# Fitting a helical minibinder to a loop-rich surface

The target, a PhnB-like domain-containing protein from Bacilli, posed a problem of mixed chemistry. At the binding site, aromatic and aliphatic side chains lay among prolines, acids and amides, mostly on loops. A binder had to cover the greasy groups without stripping water from polar groups and leaving them unpartnered.

Target sequence: MKAIEIYMNINGRGAEAITFYEEAFNTKAEHVTTFAQGWPDCPPELEHLIMNAQFNIDGIRMQLSDNNPIFDFQIGQNMTAALIVESVEEAQELFNKLSRDAMNIKMPLQAVPWSPAYGNVTDKYGMTWQINTELS

Starting binder, 91 residues: SEKLREKFEEFEKKLKKVIENVEDPEMKRYLELILKGLRHFREAVEKGDDKADLYAQAMYKFLSEYAQQSPSPESEELLRLFLEVLAEAAQ

Folding the sequences together gives this model.
């Protein structure tokens, strides 16, 4: 095994989500391709949808794509991504950015018995993050 | 190659049959656009065009989404036939 990576499915707002995650993770998306590029006869209203985008977050790859809005889209409840950070300051910045217009804040960022800062948020695009500070 | 051409034709024949049987007009038009896109994909593969990977990725995504929304032996066979095209094209 070489890696386990997050691949996000976004419901038609992939271009907007790219900007959101660039700001949240202080990075720039790479290798961005659109439906128009992969689908020459793409309906005009779908041309802007994201076929694929990649992020490099401190050497860790994350990817996203849009679902075609003609299909049903559902946000699952059985998985989350854990973001492990080394400082409370980093945890606060990350939580603040990911919680902007969040669908749900299950746990505000707070101290818990084994972490100085832990939070749980379902972001604007339906991705659920656990933010967990593990001091070196 | 002959085997790759046969896989393309088998997939195309199945896709056309699926389109004939779909009742939802919006889904039928969607699948017709995928069928039209098959020509672009086939041409790109034959020419060794770098866009072939983009077209393959797009078609796989759209066919997977169709099979997931309309699960049946027919939609599953359609996706399987496309995967056989991809496997043959990779050789």
């Amino acid at each position: 095994m070489k890696a386990i990576e997050i691949y996000m499915n976004i419901n038609g707002r992939g271009a907007e989500a790219i900007t959101f995650y660039e700001e949240a993770f202080n990075t720039k998306a790479e290798h961005v391709t659109t439906f128009a590029q992969g689908w020459p006869d793409c309906p005009p209203e779908l041309e802007h949808l994201i076929m694929n985008a990649q992020f490099n977050i401190d050497g860790i790859r994350m990817q996203l794509s849009d679902n075609n809005p003609i299909f049903d889209f559902q946000i699952g409840q059985n998985m989350t991504a854990a973001l492990i950070v080394e400082s409370v300051e980093e945890a606060q910045e990350l939580f603040n950015k990911l919680s902007r217009d969040a669908m749900n804040i299950k746990m505000p960022l707070q101290a818990v018995p084994w972490s100085p800062a832990y939070g749980n948020v379902t972001d604007k695009y339906g991705m659920t993050w656990q933010i967990n500070t593990e001091l070196s | 190659s002959e085997k790759l051409r046969e896989k393309f034709e088998e997939f195309e024949k199945k896709l056309k049959k699926v389109i004939e049987n779909v009742e939802d007009p919006e889904m039928k038009r969607y699948l017709e656009l995928i069928l039209k896109g098959l020509r672009h994909f086939r041409e790109a593969v034959e020419k060794g065009d770098d866009k072939a990977d983009l077209y393959a990725q797009a078609m796989y995504k759209f066919l997977s989404e169709y099979a997931q929304q309309s699960p049946s032996p027919e939609s599953e066979e359609l996706l399987r036939l496309f995967l056989e095209v991809l496997a043959e094209a990779a050789q």

All structures and outcomes here came from computation, not from experiment. Each design was built on the best design so far, and because swaps came in groups, each outcome belongs to the whole group.

## Helix 3 and the target's aromatic rings

In complex with the target, the F62L, E65Y design was predicted to be affinity-reducing. On binder helix 3, Phe62 had touched target Phe35, Trp39 and Met51, while Glu65 had rested against target Phe71. The variant could not be placed reliably, so its contacts were unknown.

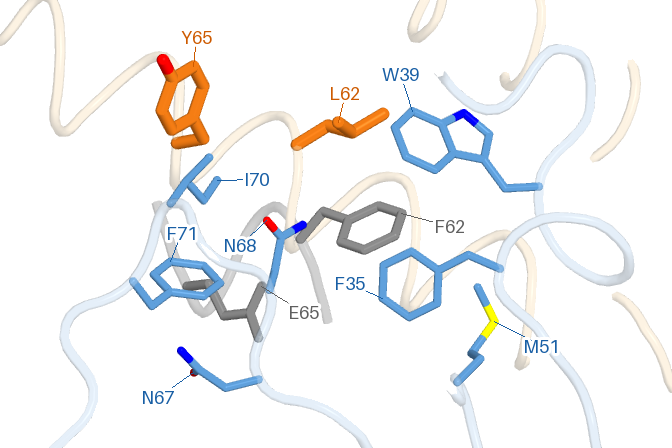
F62L and E65Y near target Phe35, Trp39, Met51 and Phe71, with old side chains gray, new ones orange and target residues blue. Here and below, any dashes link polar atoms that lie close in one sampled model; the discussion ignores those that don't recur across predictions.

L33V, Y55F and F62P together were expected to weaken binding. Binder Leu33, on helix 2, had met target Trp39 and Pro43, and binder Tyr55 had met target Gly38 and Pro40. No dependable complex emerged. Proline lacks a backbone NH and may have disrupted helix 3.

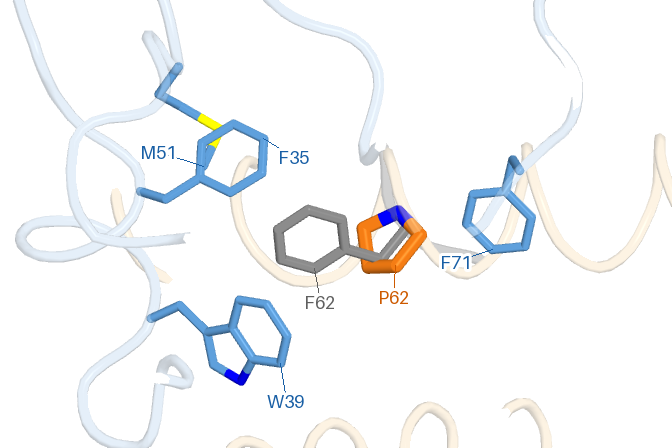
F62P laid onto the earlier pose, near target Phe35, Trp39 and Met51.

With the start as baseline, E26M and K61G lowered predicted affinity. Binder Glu26 had touched target Ile70, while binder Lys61 had lain against target Phe35 and hydrogen-bonded to the Asp66 backbone. The new arrangement was uncertain, but glycine has no side chain for either of the lysine's jobs.

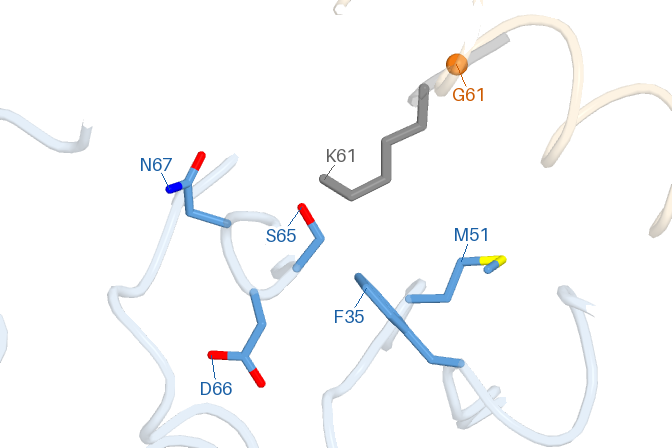
K61G near target Phe35, Ser65 and Asp66.

In a word, the prediction for M59I with Q69K was better. On helix 3, neither residue at 59 made steady target contact, and Lys69 kept the glutamine's contacts with target Phe71 and the Asp72 backbone. The benefit may have been indirect: packing shifted elsewhere, and binder Arg29 gained a salt bridge to target Glu45. Both swaps were carried forward.

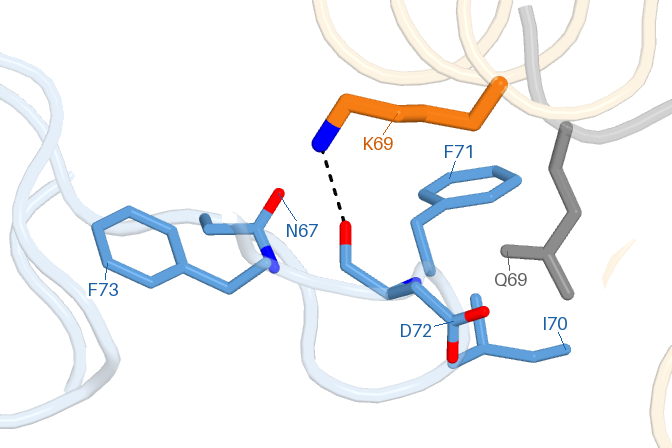
Q69K near target Phe71 and Asp72.

## The two ends of the interface

The computed effect of E26G with Y66F on affinity was detrimental. Binder Glu26 and Tyr66 had contacted target Ile70 and Phe71, respectively. Glycine may have loosened helix 2, though there was no trustworthy complex to inspect.

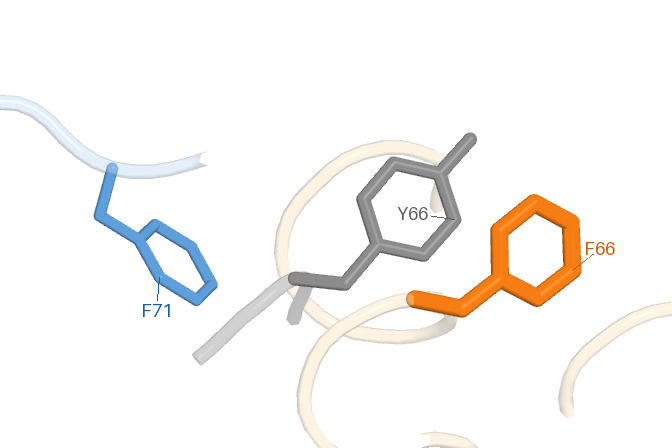
Y66F beside target Phe71.

The E26D, Y55L design was modelled as affinity-reducing. The binder's shorter Asp26 lost target Ile70, and its Leu55 met target Trp39 instead of Gly38 and Pro40. The whole binder shifted, suggesting that the old side chains had helped to position it.

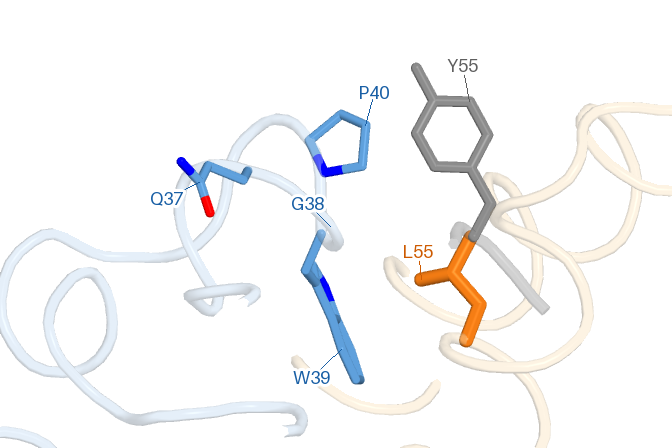
Y55L near target Gly38, Trp39 and Pro40.

S64E with S70K was expected to strengthen binding. Binder position 64 still made no lasting contact, but Lys70, in the loop after helix 3, reached target Phe71 as serine had not. Lysine's long hydrocarbon stem can lie against an aromatic ring, which may have helped. Binder Tyr30 and Glu65 also gained hydrogen bonds to target Glu45 and the Asn68 backbone, respectively. Both swaps were kept.

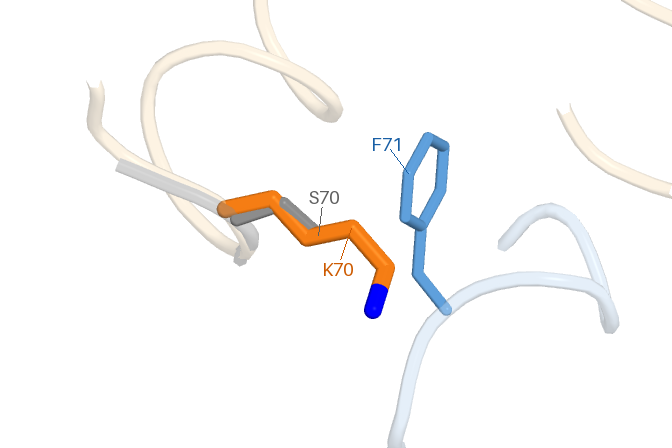
S70K beside target Phe71.

## Helix 2 and the target's loops

Against the best design so far, Y30I with H40L sharply lowered predicted affinity. Binder Tyr30 had touched target Trp39, Pro43, Leu46, Asn68 and Ile70 and hydrogen-bonded to Glu45. Binder His40 had touched target Pro40 and hydrogen-bonded to Asp41. Neither aliphatic replacement could supply those bonds, and the variant found no convincing placement.

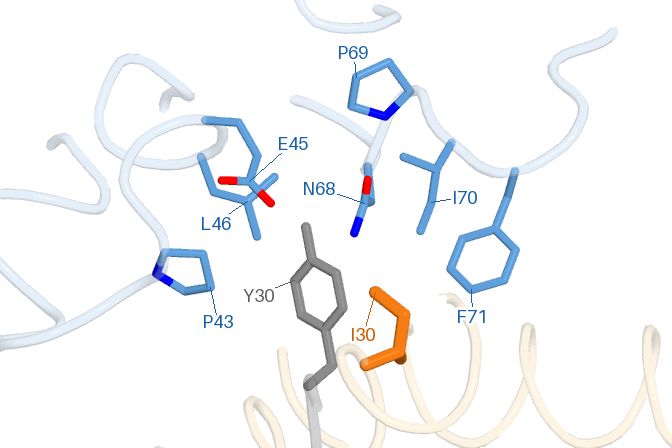
Y30I near target Pro43, Glu45, Leu46 and Ile70.

For Y30F, Y55F and K61G, the computed verdict was far worse. The swaps removed the binder hydroxyl that had bonded to target Glu45, another from the ring beside target Pro40, and the lysine that had bonded to target Ser65 and Asp66. With the complex unresolved, the costliest loss was unclear.

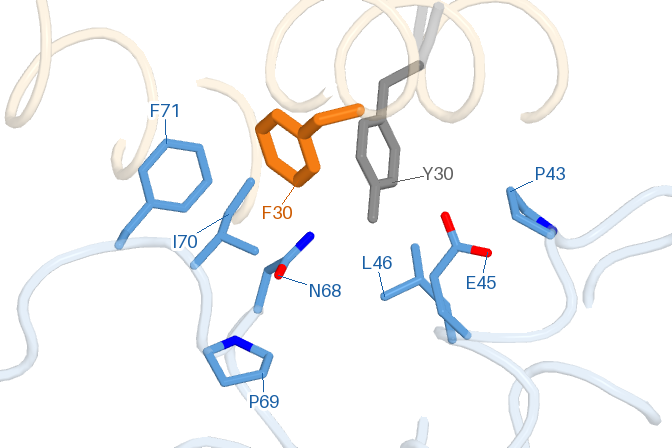
Y30F near target Glu45, Asn68 and Ile70.

The predicted effect of R29W with K69L was strongly detrimental. Tryptophan could not replace binder Arg29 in its salt bridge to target Glu45, nor could leucine's side chain donate binder Lys69's hydrogen bond to the target Asp72 backbone. Either loss may have mattered, but the new geometry was uncertain.

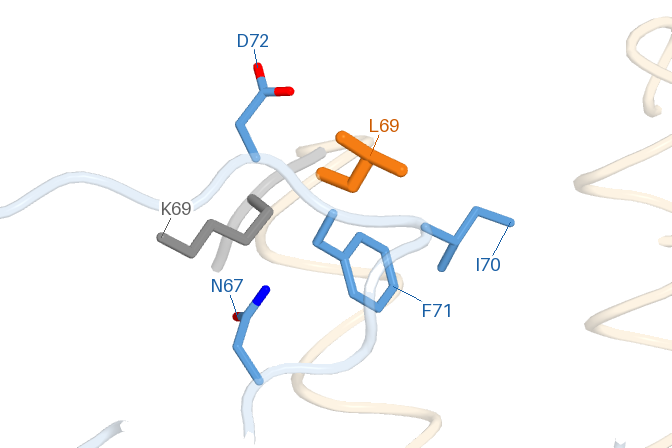
K69L laid onto the earlier pose, near target Phe71 and Asp72.

The Y30V, I34W design was predicted to be roughly affinity-neutral. Binder Val30 retained only target Trp39 and Ile70 from tyrosine's contacts, while binder Trp34 touched target Trp39 as isoleucine had. The larger residue may have compensated for the smaller, so tyrosine was replaceable in this setting. Neither swap was kept.

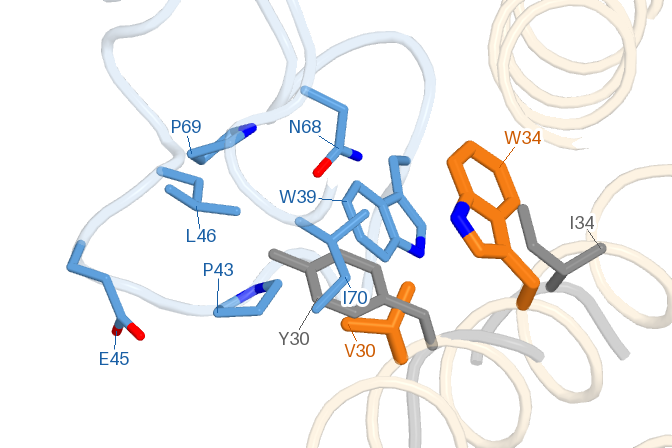
Y30V and I34W near target Trp39, Pro43 and Ile70.

## Around target Ile70 and Phe71

E26L, Y55I and E65R were expected to weaken binding. Binder Leu26 still touched target Ile70, and binder Arg65 exchanged a hydrogen bond to the target Asn68 backbone for bonds to Asn67 and the Asp72 backbone. However, binder Ile55 and Ala58 lost target Gly38, and binder Met27 lost target Phe71. Those losses perhaps outweighed the gains.

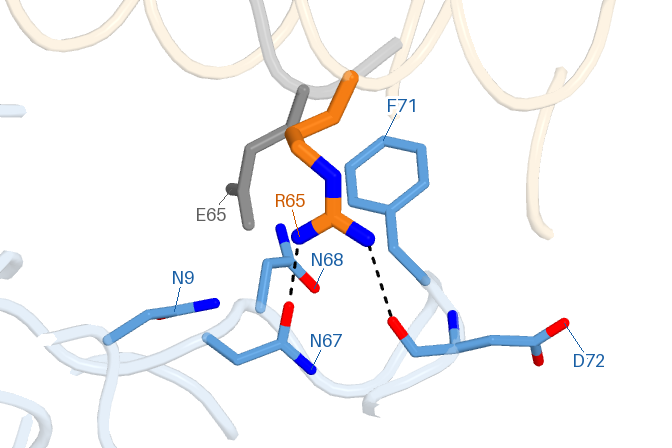
E65R near target Asn67, Asn68, Phe71 and Asp72.

Relative to the best design so far, M27Q with R29Y greatly lowered computed affinity. Binder Gln27 gave up methionine's contacts with target Ile70 and Phe71, plausibly because an amide suited that greasy patch poorly. Binder Tyr29 only grazed target Pro43 and Glu45, and the salt bridge was gone.

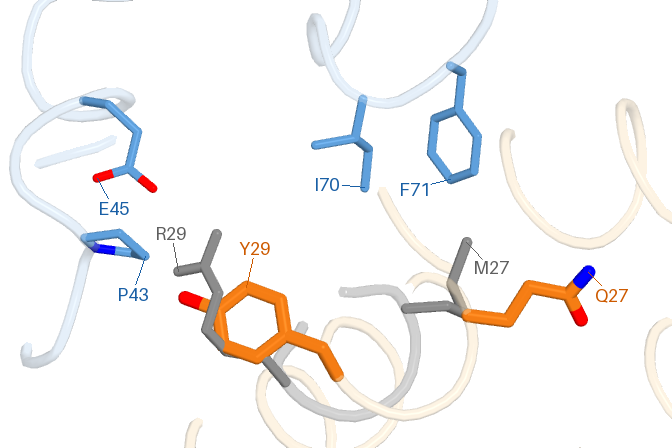
R29Y and M27Q near target Pro43, Glu45, Ile70 and Phe71.

Summed up briefly, E26Y, I34M and E65T were predicted to be much worse. The original binder residues had touched target Ile70, Trp39 and Phe71, respectively. Threonine was probably too short to keep glutamate's bond to the target Asn68 backbone, although no reliable model confirmed this.

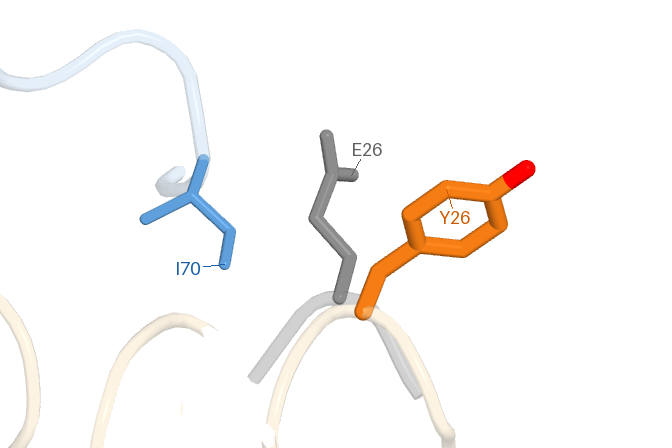
E26Y laid onto the earlier pose, beside target Ile70.

## Around target Gly38 and Trp39

The modelled effect of A58G with Y60F on affinity was beneficial. On helix 3, Ala58 had rested against target Gly38, whereas Gly58 merely brushed it and Met51. Binder position 60 made no steady contact before or after. These local contacts did not explain the gain, though binder Lys61 newly reached target Met51 and binder Lys69 hydrogen-bonded to target Asn67. Both swaps were carried forward.

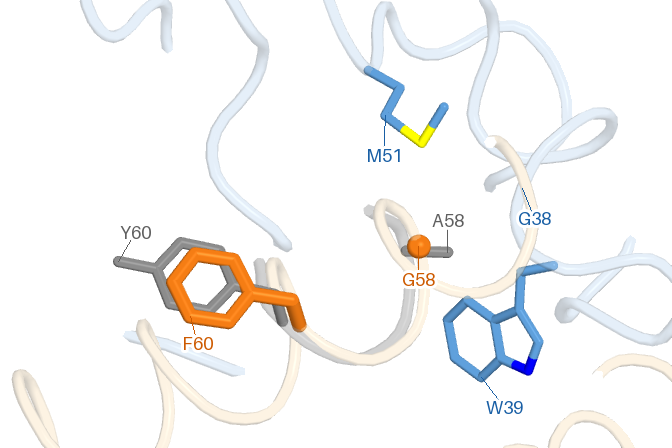
A58G and Y60F with target Gly38, Trp39 and Met51.

The E26F, Y30I, I34A design was predicted to be strongly affinity-reducing. Binder Glu26 and Tyr30 had contacted target Ile70, and binder Tyr30 and Ile34 had contacted target Trp39. Its placement was unreliable, but shrinking both 30 and 34 may have left the target's tryptophan poorly covered.

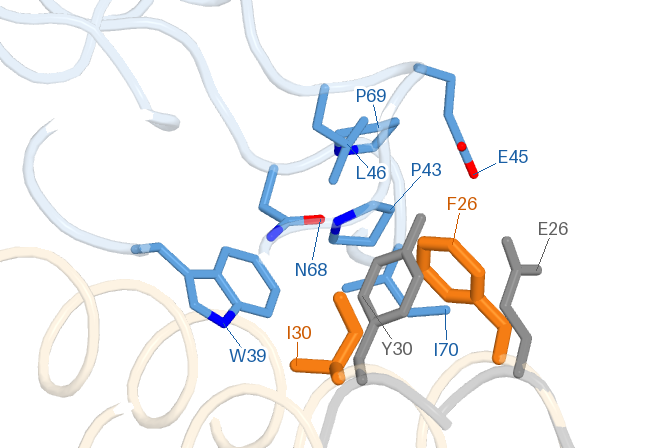
Y30I and E26F laid onto the earlier pose, near target Trp39, Glu45 and Ile70.

M27L, L33Y and F62Q were expected to strengthen binding. Binder Leu27 kept target Phe71 but lost Ile70. Binder Tyr33 preserved leucine's contacts with target Trp39 and Pro43 and extended to Cys42 and Pro44, consistent with the way aromatic rings stack against proline. Binder Gln62 left target Phe71 to touch Trp39 and hydrogen-bond to Asn68, giving its amide a partner. All three swaps were kept.

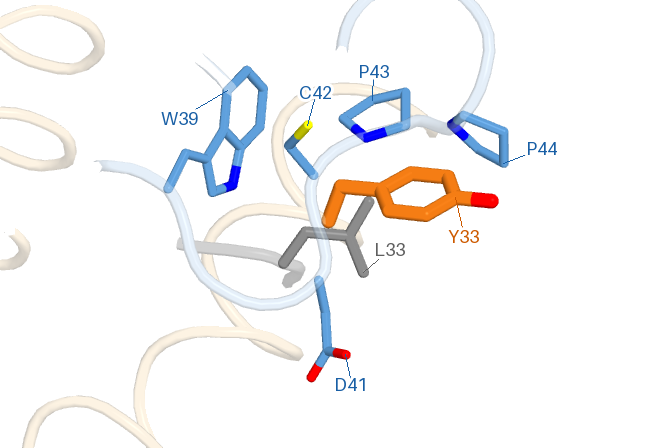
L33Y near target Trp39, Cys42, Pro43 and Pro44.

## What this target wants from a binder

The best design overall carried M27L, L33Y, A58G, M59I, Y60F, F62Q, S64E, Q69K and S70K. It was predicted to bind far better than the start, with a confidently modelled interface.

Final sequence: SEKLREKFEEFEKKLKKVIENVEDPELKRYLEYILKGLRHFREAVEKGDDKADLYAQGIFKQLEEYAQKKPSPESEELLRLFLEVLAEAAQ

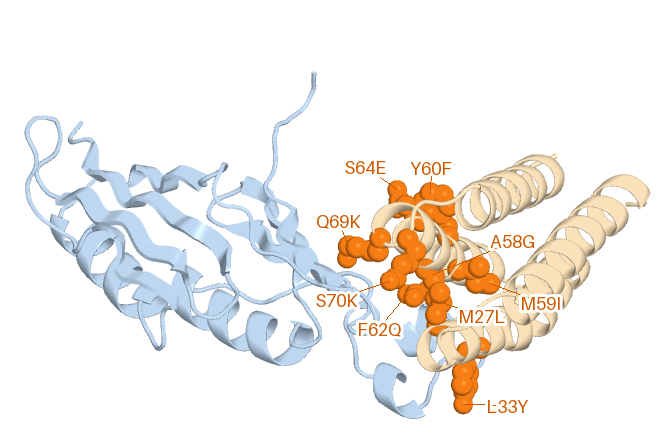
The whole final complex, with the target pale blue, the binder pale orange and side chains that differ from the start as orange spheres.

The predictions favored surrounding target Trp39 and Phe71 from both helices. On binder helix 2, that meant nonpolar side chains at 27 and 34, tyrosine at 33 along the target's prolines, and a large ring at 30 or perhaps 34. Binder Tyr66 and the long stems of Glu65, Lys69 and Lys70 gathered around target Phe71, while binder Tyr55 covered target Gly38 and Pro40.

They also favored polar side chains with specific partners: binder Arg29 with target Glu45, binder His40 with target Asp41, binder Lys61 with target Ser65 and Asp66, and binder Gln62 and Glu65 with target Asn68.

The predictions disfavored designs with proline at binder position 62, glycine at 61, aliphatic residues at 55, aromatics at 29, or smaller residues at both 30 and 34. Every design that replaced binder Glu26 also ranked lower. Since no swap was tested alone, these cautions apply most firmly to the combinations tried.